# A nanobody against a Nudix hydrolase domain: reading the interface one mutation at a time

Start at the very end of the target chain. The last residue shown is a leucine, greasy and sitting just past a helix, and several binder loops gather around it. The target is a Nudix hydrolase domain-containing protein from Candidatus Magasanikbacteria, and the binder is a nanobody. Nobody has measured affinity here: the structures and the binding outcomes alike are computed.

Target sequence: MKTIIAAGPVIIENEKVLLNKEQKDYGITRWLFPGGKKENNETPEETCTREVKEEMGIDIEIIRPLNTIERDDGDIHWILYHFLARRIGEIKPGVDIVEWGWFDIYHLPSDCSPNVITIINEYKNML

Starting nanobody sequence: QVQLVESGGGLVQAGGSLRLSCAASGRTSSILEMGWFRQAPGKEREFVAAIIVRRGSTYYADSVKGRFTISRDNAKNTVYLQMNSLKPEDTAVYYCAASTLVLLTTSARFYDYWGQGTQVTVSS

Computed backbone of the complex, before any changes:
């Protein structure tokens, strides 16, 4: 079983969370937090910062970690790191981003990735 | 669009008590966390205490645990800092701050709104 580590920011403004859909080799993703796979010897925070810069054209300030989610998907064991963060700058989506937006945390799109639902529900429970 | 006004500062003898108030006005429904910071002359602004507005959960700097209590009156949009067993080291300008996120951090930079500050002076 192969382990893949990914990380991304959870950016919430005015009770809306930043999500995107990306064009991959195998198709268009569900709604996800910005983010992606760890490269080299990055920390999860470094992965988070690099990926959101690549995908959305912004820098971030990480406020705190949120829950890490582990799941199996076929032969892959995923470890997903999440960080509450604040954006710096205006969003300029990368070439592979086919859709993005700010979504009401109380009415998320129906085709969100499961980790989006879990993390946002956990954030809402802390309110 | 949110204004914070502190009151209750003053001069007090060591071992005494003060209660600070922070009244919030404007679009207060967006506030999710409120806190107190302080700044002594020649020092950096430091975290004192915070409260998560809806849950009422609180957290404190180690230097004030057991002596200070943060609380909130939901009906009045007011946060209080009860300061007991005051020491000369508590002398500072105390600032109220508010955030539109549940921060759970001691860093001042993530707070969106700030009051003007109120002076607390603790004499020996």
């Amino acid at each position: 079983m192969k382990t893949i580590i990914a990380a991304g920011p959870v950016i919430i403004e005015n009770e809306k969370v930043l999500l995107n859909k990306e064009q991959k080799d195998y198709g268009i993703t569900r709604w996800l937090f910005p983010g992606g796979k760890k490269e080299n010897n990055e920390t999860p925070e470094e992965t988070c910062t690099r990926e959101v810069k690549e995908e959305m054209g912004i820098d971030i300030e990480i406020i705190r970690p949120l829950n890490t989610i582990e799941r199996d998907d076929g032969d892959i064991h995923w470890i997903l790191y999440h960080f509450l963060a604040r954006r710096i700058g205006e969003i300029k989506p990368g070439v592979d981003i086919v859709e993005w937006g700010w979504f009401d945390i109380y009415h998320l799109p129906s085709d969100c990735s499961p980790n989006v639902i879990t993390i946002i529900n956990e954030y809402k429970n802390m309110l | 669009q949110v204004q914070l006004v502190e009151s209750g500062g003053g001069l007090v003898q060591a071992g005494g008590s003060l209660r600070l108030s922070c009244a919030a006005s404007g679009r207060t429904s967006s506030i999710l966390e409120m806190g107190w910071f302080r700044q002594a002359p020649g020092k950096e602004r430091e975290f004192v205490a915070a409260i998560i507005v809806r849950r009422g959960s609180t957290y404190y700097a180690d230097s004030v645990k057991g002596r200070f209590t943060i609380s909130r009156d939901n009906a009045k949009n007011t946060v209080y800092l009860q300061m007991n067993s005051l020491k000369p080291e508590d002398t500072a300008v105390y600032y109220c701050a508010a955030s539109t996120l549940v921060l759970l951090t001691t860093s001042a930079r993530f707070y969106d709104y700030w009051g003007q500050g109120t002076q607390v002076t603790v004499s020996s």

## The terminal leucine, its helix and the neighboring strand

That leucine is L127. Beside it lie Y123, N125 and M126 on the target's helix, and across from them run strands carrying I12, E61, I62, I63, R64 and R86. In the starting model the binder's CDR3 does most of the work. L101 rests against I12, L103 against I63, and F110 against I63 too, while D112 forms a salt bridge with R86. L32 in CDR1 and R54 and R55 in CDR2 reach L127. This design is our first reference.

Trial 1 is V102L, in CDR3. In the reference, V102 lies against Y123 and L127, and its backbone hydrogen-bonds to R64 and Y123. Once V102L is introduced, the binder is predicted to become a tighter binder, so it becomes the reference. L102 keeps all those contacts and adds M126. The likely reason is size: a longer greasy side chain covers more of a greasy patch. Nearby, I52 now meets L127, while R55 gives up its packing there.

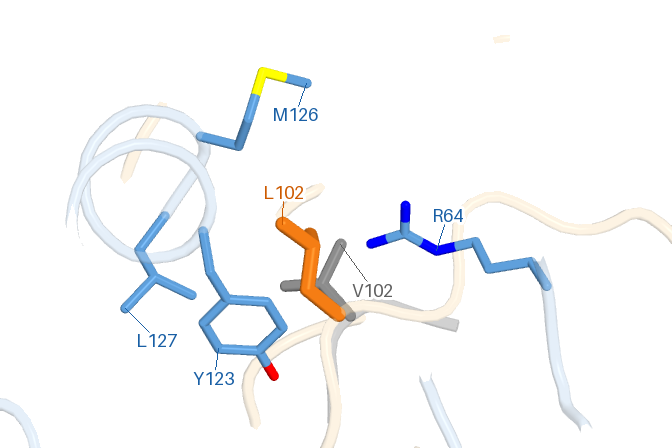
V102L near target residues R64, Y123, M126 and L127 (blue), with the old side chain in gray and the new one in orange. In every panel, a dashed line is a polar contact in that particular model; only those that persist from model to model count as bonds in the text.

Trial 2 pairs two CDR3 mutations, L103M and R109K. L103 sits against the target's I63 and its backbone bonds to R64; R109 holds a salt bridge with E61. With L103M and R109K in place, the target is predicted to be engaged far worse than by the reference, which stays. Yet M103 and K109 keep every one of those contacts. The contacts don't explain the drop, and the pair doesn't tell us which mutation matters more.

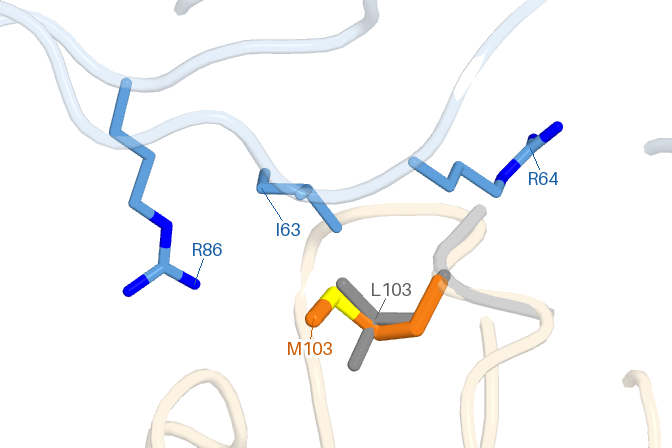
L103M near target residues I63, R64 and R86.

Trial 3 moves to CDR1 with L32E. L32 touches one target residue, L127. Versus the reference, the L32E variant is probably an equally good binder, so the reference stays. E32 still lies against L127, but its negative charge now sits close to another, the target's E15. R54 gains contact with L127 as I52 loses it. Perhaps the retained contact offsets the unfavorable charge; the model can't settle that.

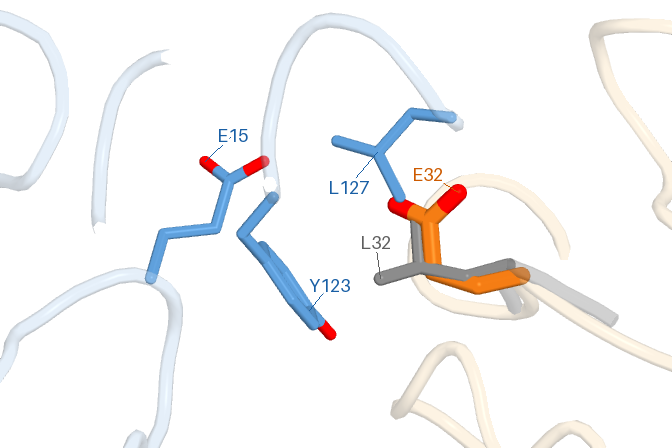
L32E near target residues E15, Y123 and L127.

Trial 4 returns to CDR3 with L103Y, replacing the same leucine that meets I63 and bonds through its backbone to R64. For L103Y and predicted binding to the target, the direction is steeply downward, and the reference is unchanged. The model can't place Y103 reliably, so we have no contacts to read. A plausible inference is that a bulky, partly polar ring suits the space beside I63 poorly.

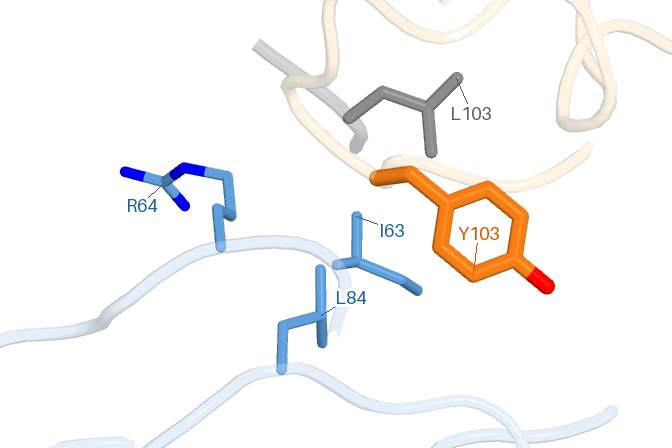
L103Y near target residues I63, R64 and L84.

## The E61 and R86 side

Trial 5 combines R109N and F110A. In the reference, R109 pairs with the target's E61, while F110 covers E61, I63 and R86 and bonds through its backbone to R86. Once R109N and F110A are introduced, the binder is predicted to become a weaker binder, and the reference stays. N109 makes only faint contact with E61, and A110 keeps just the backbone bond. New contacts from R55 to M126 and L127, and from S99 to R86, don't make up for it. A lost charge and a lost ring both fit the result, but the trial can't divide the blame.

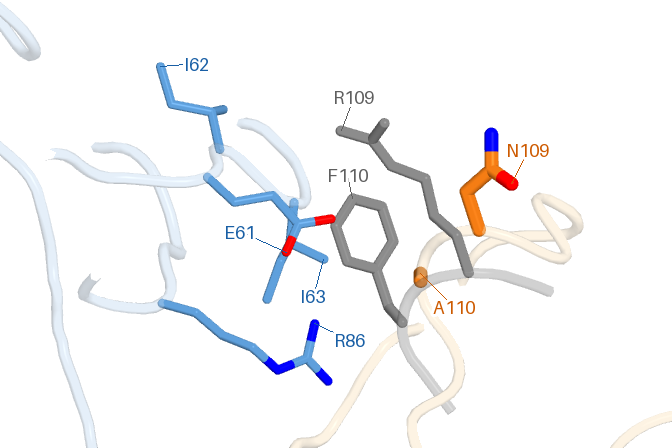
F110A and R109N near target residues E61, I62, I63 and R86.

Trial 6 takes position 110 alone, with F110Y. The old residue is that same phenylalanine over E61, I63 and R86. With F110Y in place, the target is predicted to be engaged worse than by the reference, which we keep. Y110 still covers E61 and I63, and its side chain even gains a hydrogen bond to the backbone of I62, but its packing against R86 is gone. The added polar group probably costs more in this setting than its new bond returns.

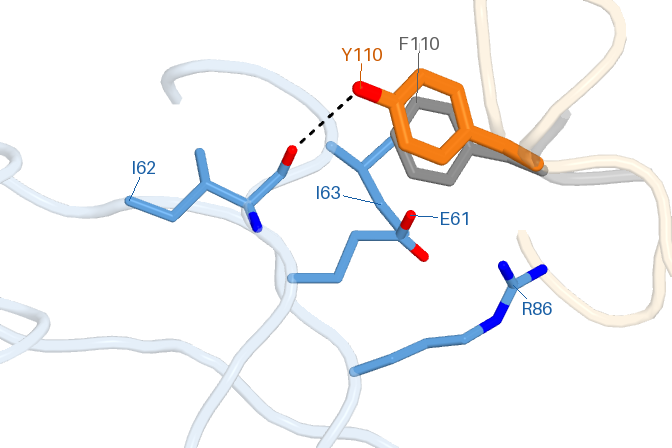
F110Y near target residues E61, I62, I63 and R86.

Trial 7 pairs L102V with R109E. L102 spans Y123, M126 and L127, and R109 pairs with E61. Versus the reference, the variant with L102V and R109E is probably a much weaker binder, and it isn't carried forward. V102 loses M126, undoing the change of trial 1. E109 loses the salt bridge, as expected when a negative side chain faces the negative E61, though its backbone now bonds to R86. Both changes look unhelpful, but their shares remain unknown.

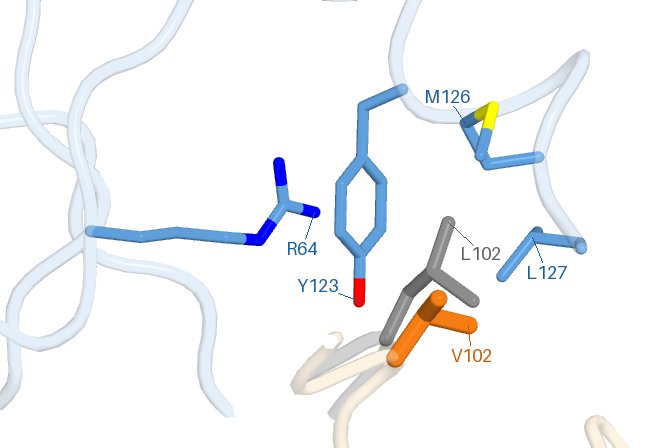
L102V near target residues R64, Y123, M126 and L127.

## CDR2, and the R64 edge

Trial 8 is I52W, in CDR2. I52 touches L127 and nothing else on the target. For I52W and predicted binding to the target, the direction is strongly downward, and the reference holds. W52 leaves L127 and lies against M126 instead, where R55 joins it. The likely problem is bulk: the large ring doesn't settle where isoleucine did.

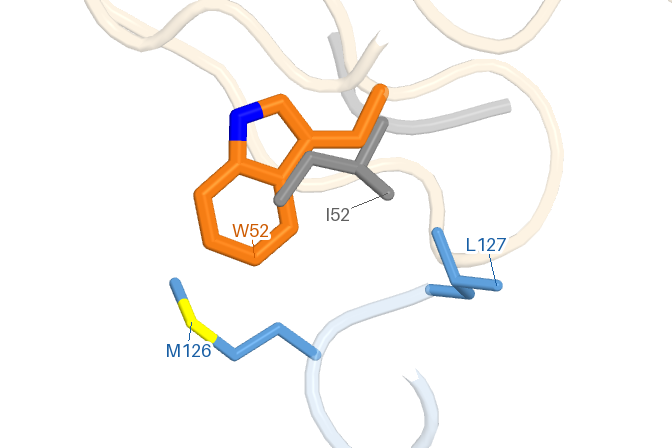
I52W near target residues M126 and L127.

Trial 9 is L104Y, in CDR3. L104 lies against the target's R64. Once L104Y is introduced, the binder is predicted to become a weaker binder, and the reference stays. Y104 keeps R64 and adds M126, while I52 loses L127. So one more contact at this position doesn't mean better predicted binding; a larger, more polar side chain may simply fit less well.

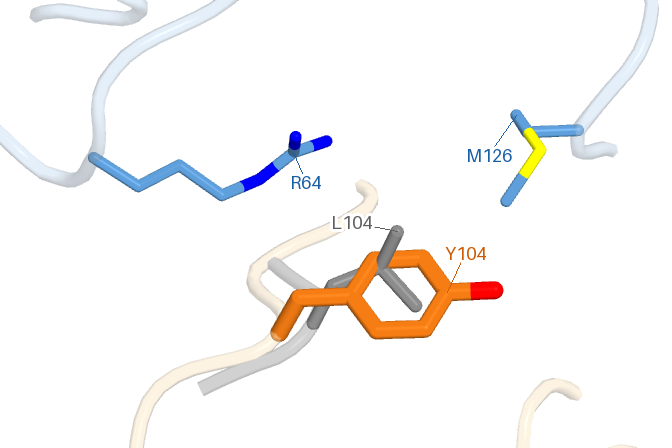
L104Y near target residues R64 and M126.

Trial 10 comes back to the phenylalanine with F110I. F110 covers E61, I63 and R86. With F110I in place, the target is predicted to be engaged far worse than by the reference, which is retained. I110 keeps E61, I63 and the backbone bond to R86, but no longer packs against R86. Isoleucine is greasy yet has no aromatic ring, and that absence is the likeliest reason.

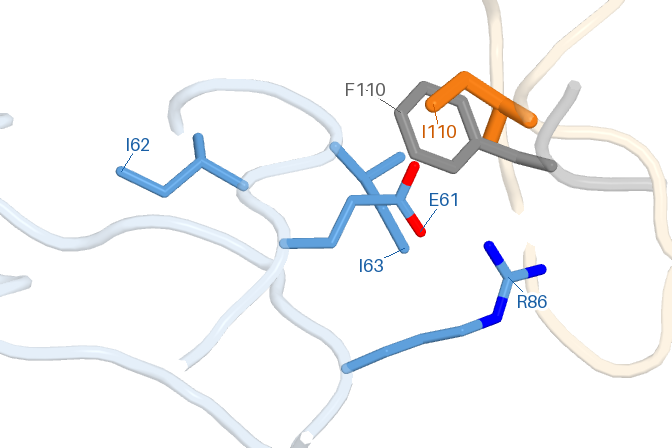
F110I near target residues E61, I62, I63 and R86.

Trial 11 is R55G, in CDR2. The side chain of R55 hydrogen-bonds to the backbone of N125 on the target's helix. Versus the reference, the R55G variant is probably the weaker binder, so the reference doesn't move. G55 has no side chain to make that bond and only grazes L127, while I52 loses its own contact there. The missing hydrogen bond is a natural explanation.

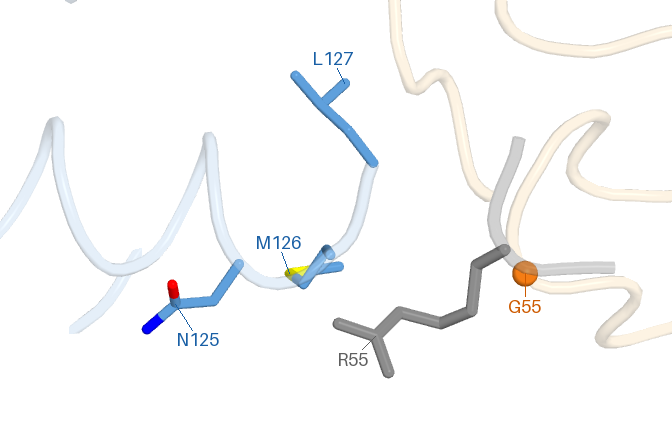
R55G near target residues N125, M126 and L127.

Trial 12 is L104A, at the leucine beside R64. For L104A and predicted binding to the target, the direction is sharply downward, and the reference remains. A104 still meets R64, and R55 picks up L127. The likely cost is lost greasy surface, since alanine is much smaller than leucine.

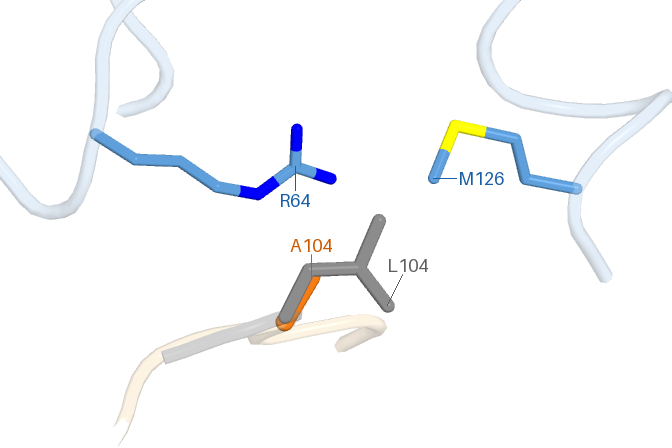
L104A near target residues R64 and M126.

Trial 13 is R54W, in CDR2. In the reference, R54 forms a salt bridge with the target's E15. Once R54W is introduced, the binder is predicted to become a much weaker binder, and it is set aside. W54 has only a slight contact with L127, and I52 loses that residue. Tryptophan carries no charge to answer E15, which probably accounts for much of the loss.

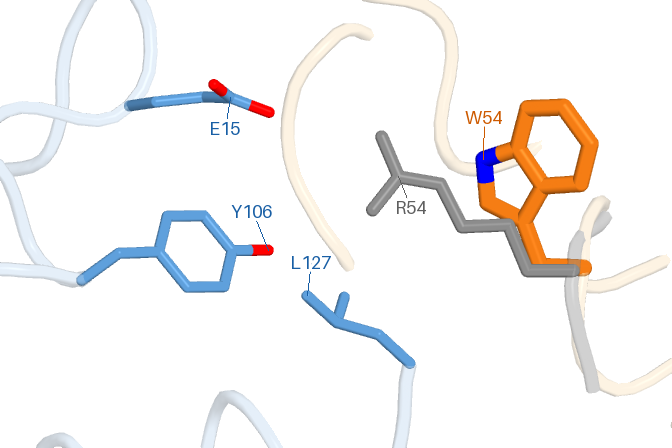
R54W near target residues E15, Y106 and L127.

## Around L127 once more

Trial 14 joins I52V in CDR2 with S107K in CDR3. I52 touches L127; S107 has no steady contact with the target. With I52V and S107K in place, the target is predicted to be engaged better than by the reference, and this pair becomes the new reference. V52 stays on L127, K107 still finds no steady partner, and F110 loses its backbone bond to R86. The contacts don't explain the gain, nor which mutation brings it.

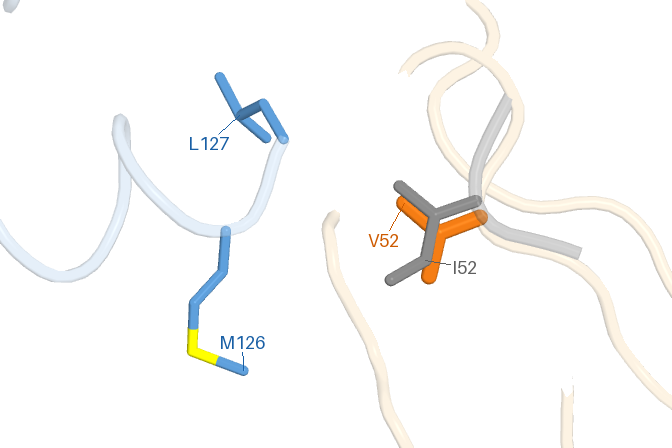
I52V near target residues M126 and L127.

Trial 15 is L32V, in CDR1, made on that new reference. L32 lies against L127. Versus the reference, the L32V variant is probably the stronger binder, and it takes over as the reference. V32 holds the same contact, while L102 gives up L127. A smaller greasy side chain may suit this crowded spot, though the contacts alone don't show why.

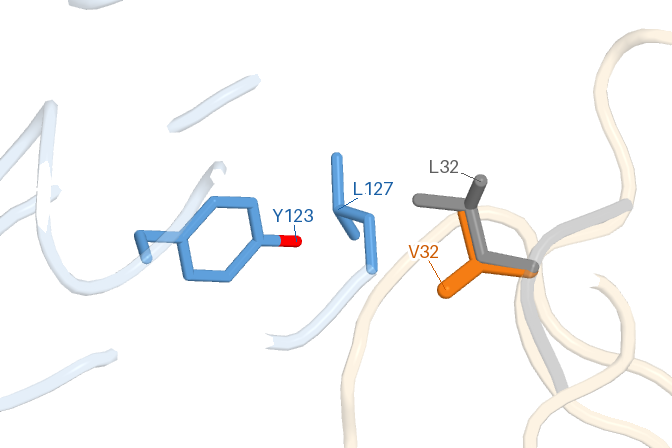
L32V near target residues Y123 and L127.

That last variant is the best of the series. It carries L32V, I52V, V102L and S107K, and is predicted to bind far better than the starting design.

Final nanobody sequence: QVQLVESGGGLVQAGGSLRLSCAASGRTSSIVEMGWFRQAPGKEREFVAAIVVRRGSTYYADSVKGRFTISRDNAKNTVYLQMNSLKPEDTAVYYCAASTLLLLTTKARFYDYWGQGTQVTVSS

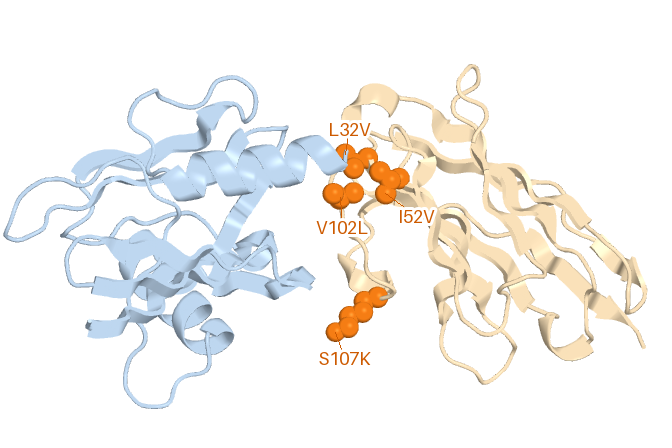
The whole final complex, with the target in pale blue, the binder in pale orange and the side chains that differ from the start as orange spheres.

## What this target wants from a binder

Around L127, the predictions favor compact greasy side chains: valine at 32, and valine at 52, though that one arrived together with S107K. Glutamate at 32 is merely neutral, while tryptophan at 52 is much worse. Position 102 favors leucine, which reaches Y123 and M126.

Further along CDR3, keep leucine at 103 and 104. Tyrosine does poorly at both, alanine does worse still at 104, and methionine at 103 was tried only alongside R109K. At 110, keep phenylalanine: tyrosine and isoleucine each lose ground on their own.

Charge matters at the edges. The predictions favor arginine at 54, facing E15, and at 55, bonding to the backbone of N125. Arginine at 109 pairs sensibly with E61, but every replacement there came with a second mutation, so that advice is more tentative. Above all, avoid judging a mutation by its contact count: several variants here keep or gain contacts and are still predicted to bind worse.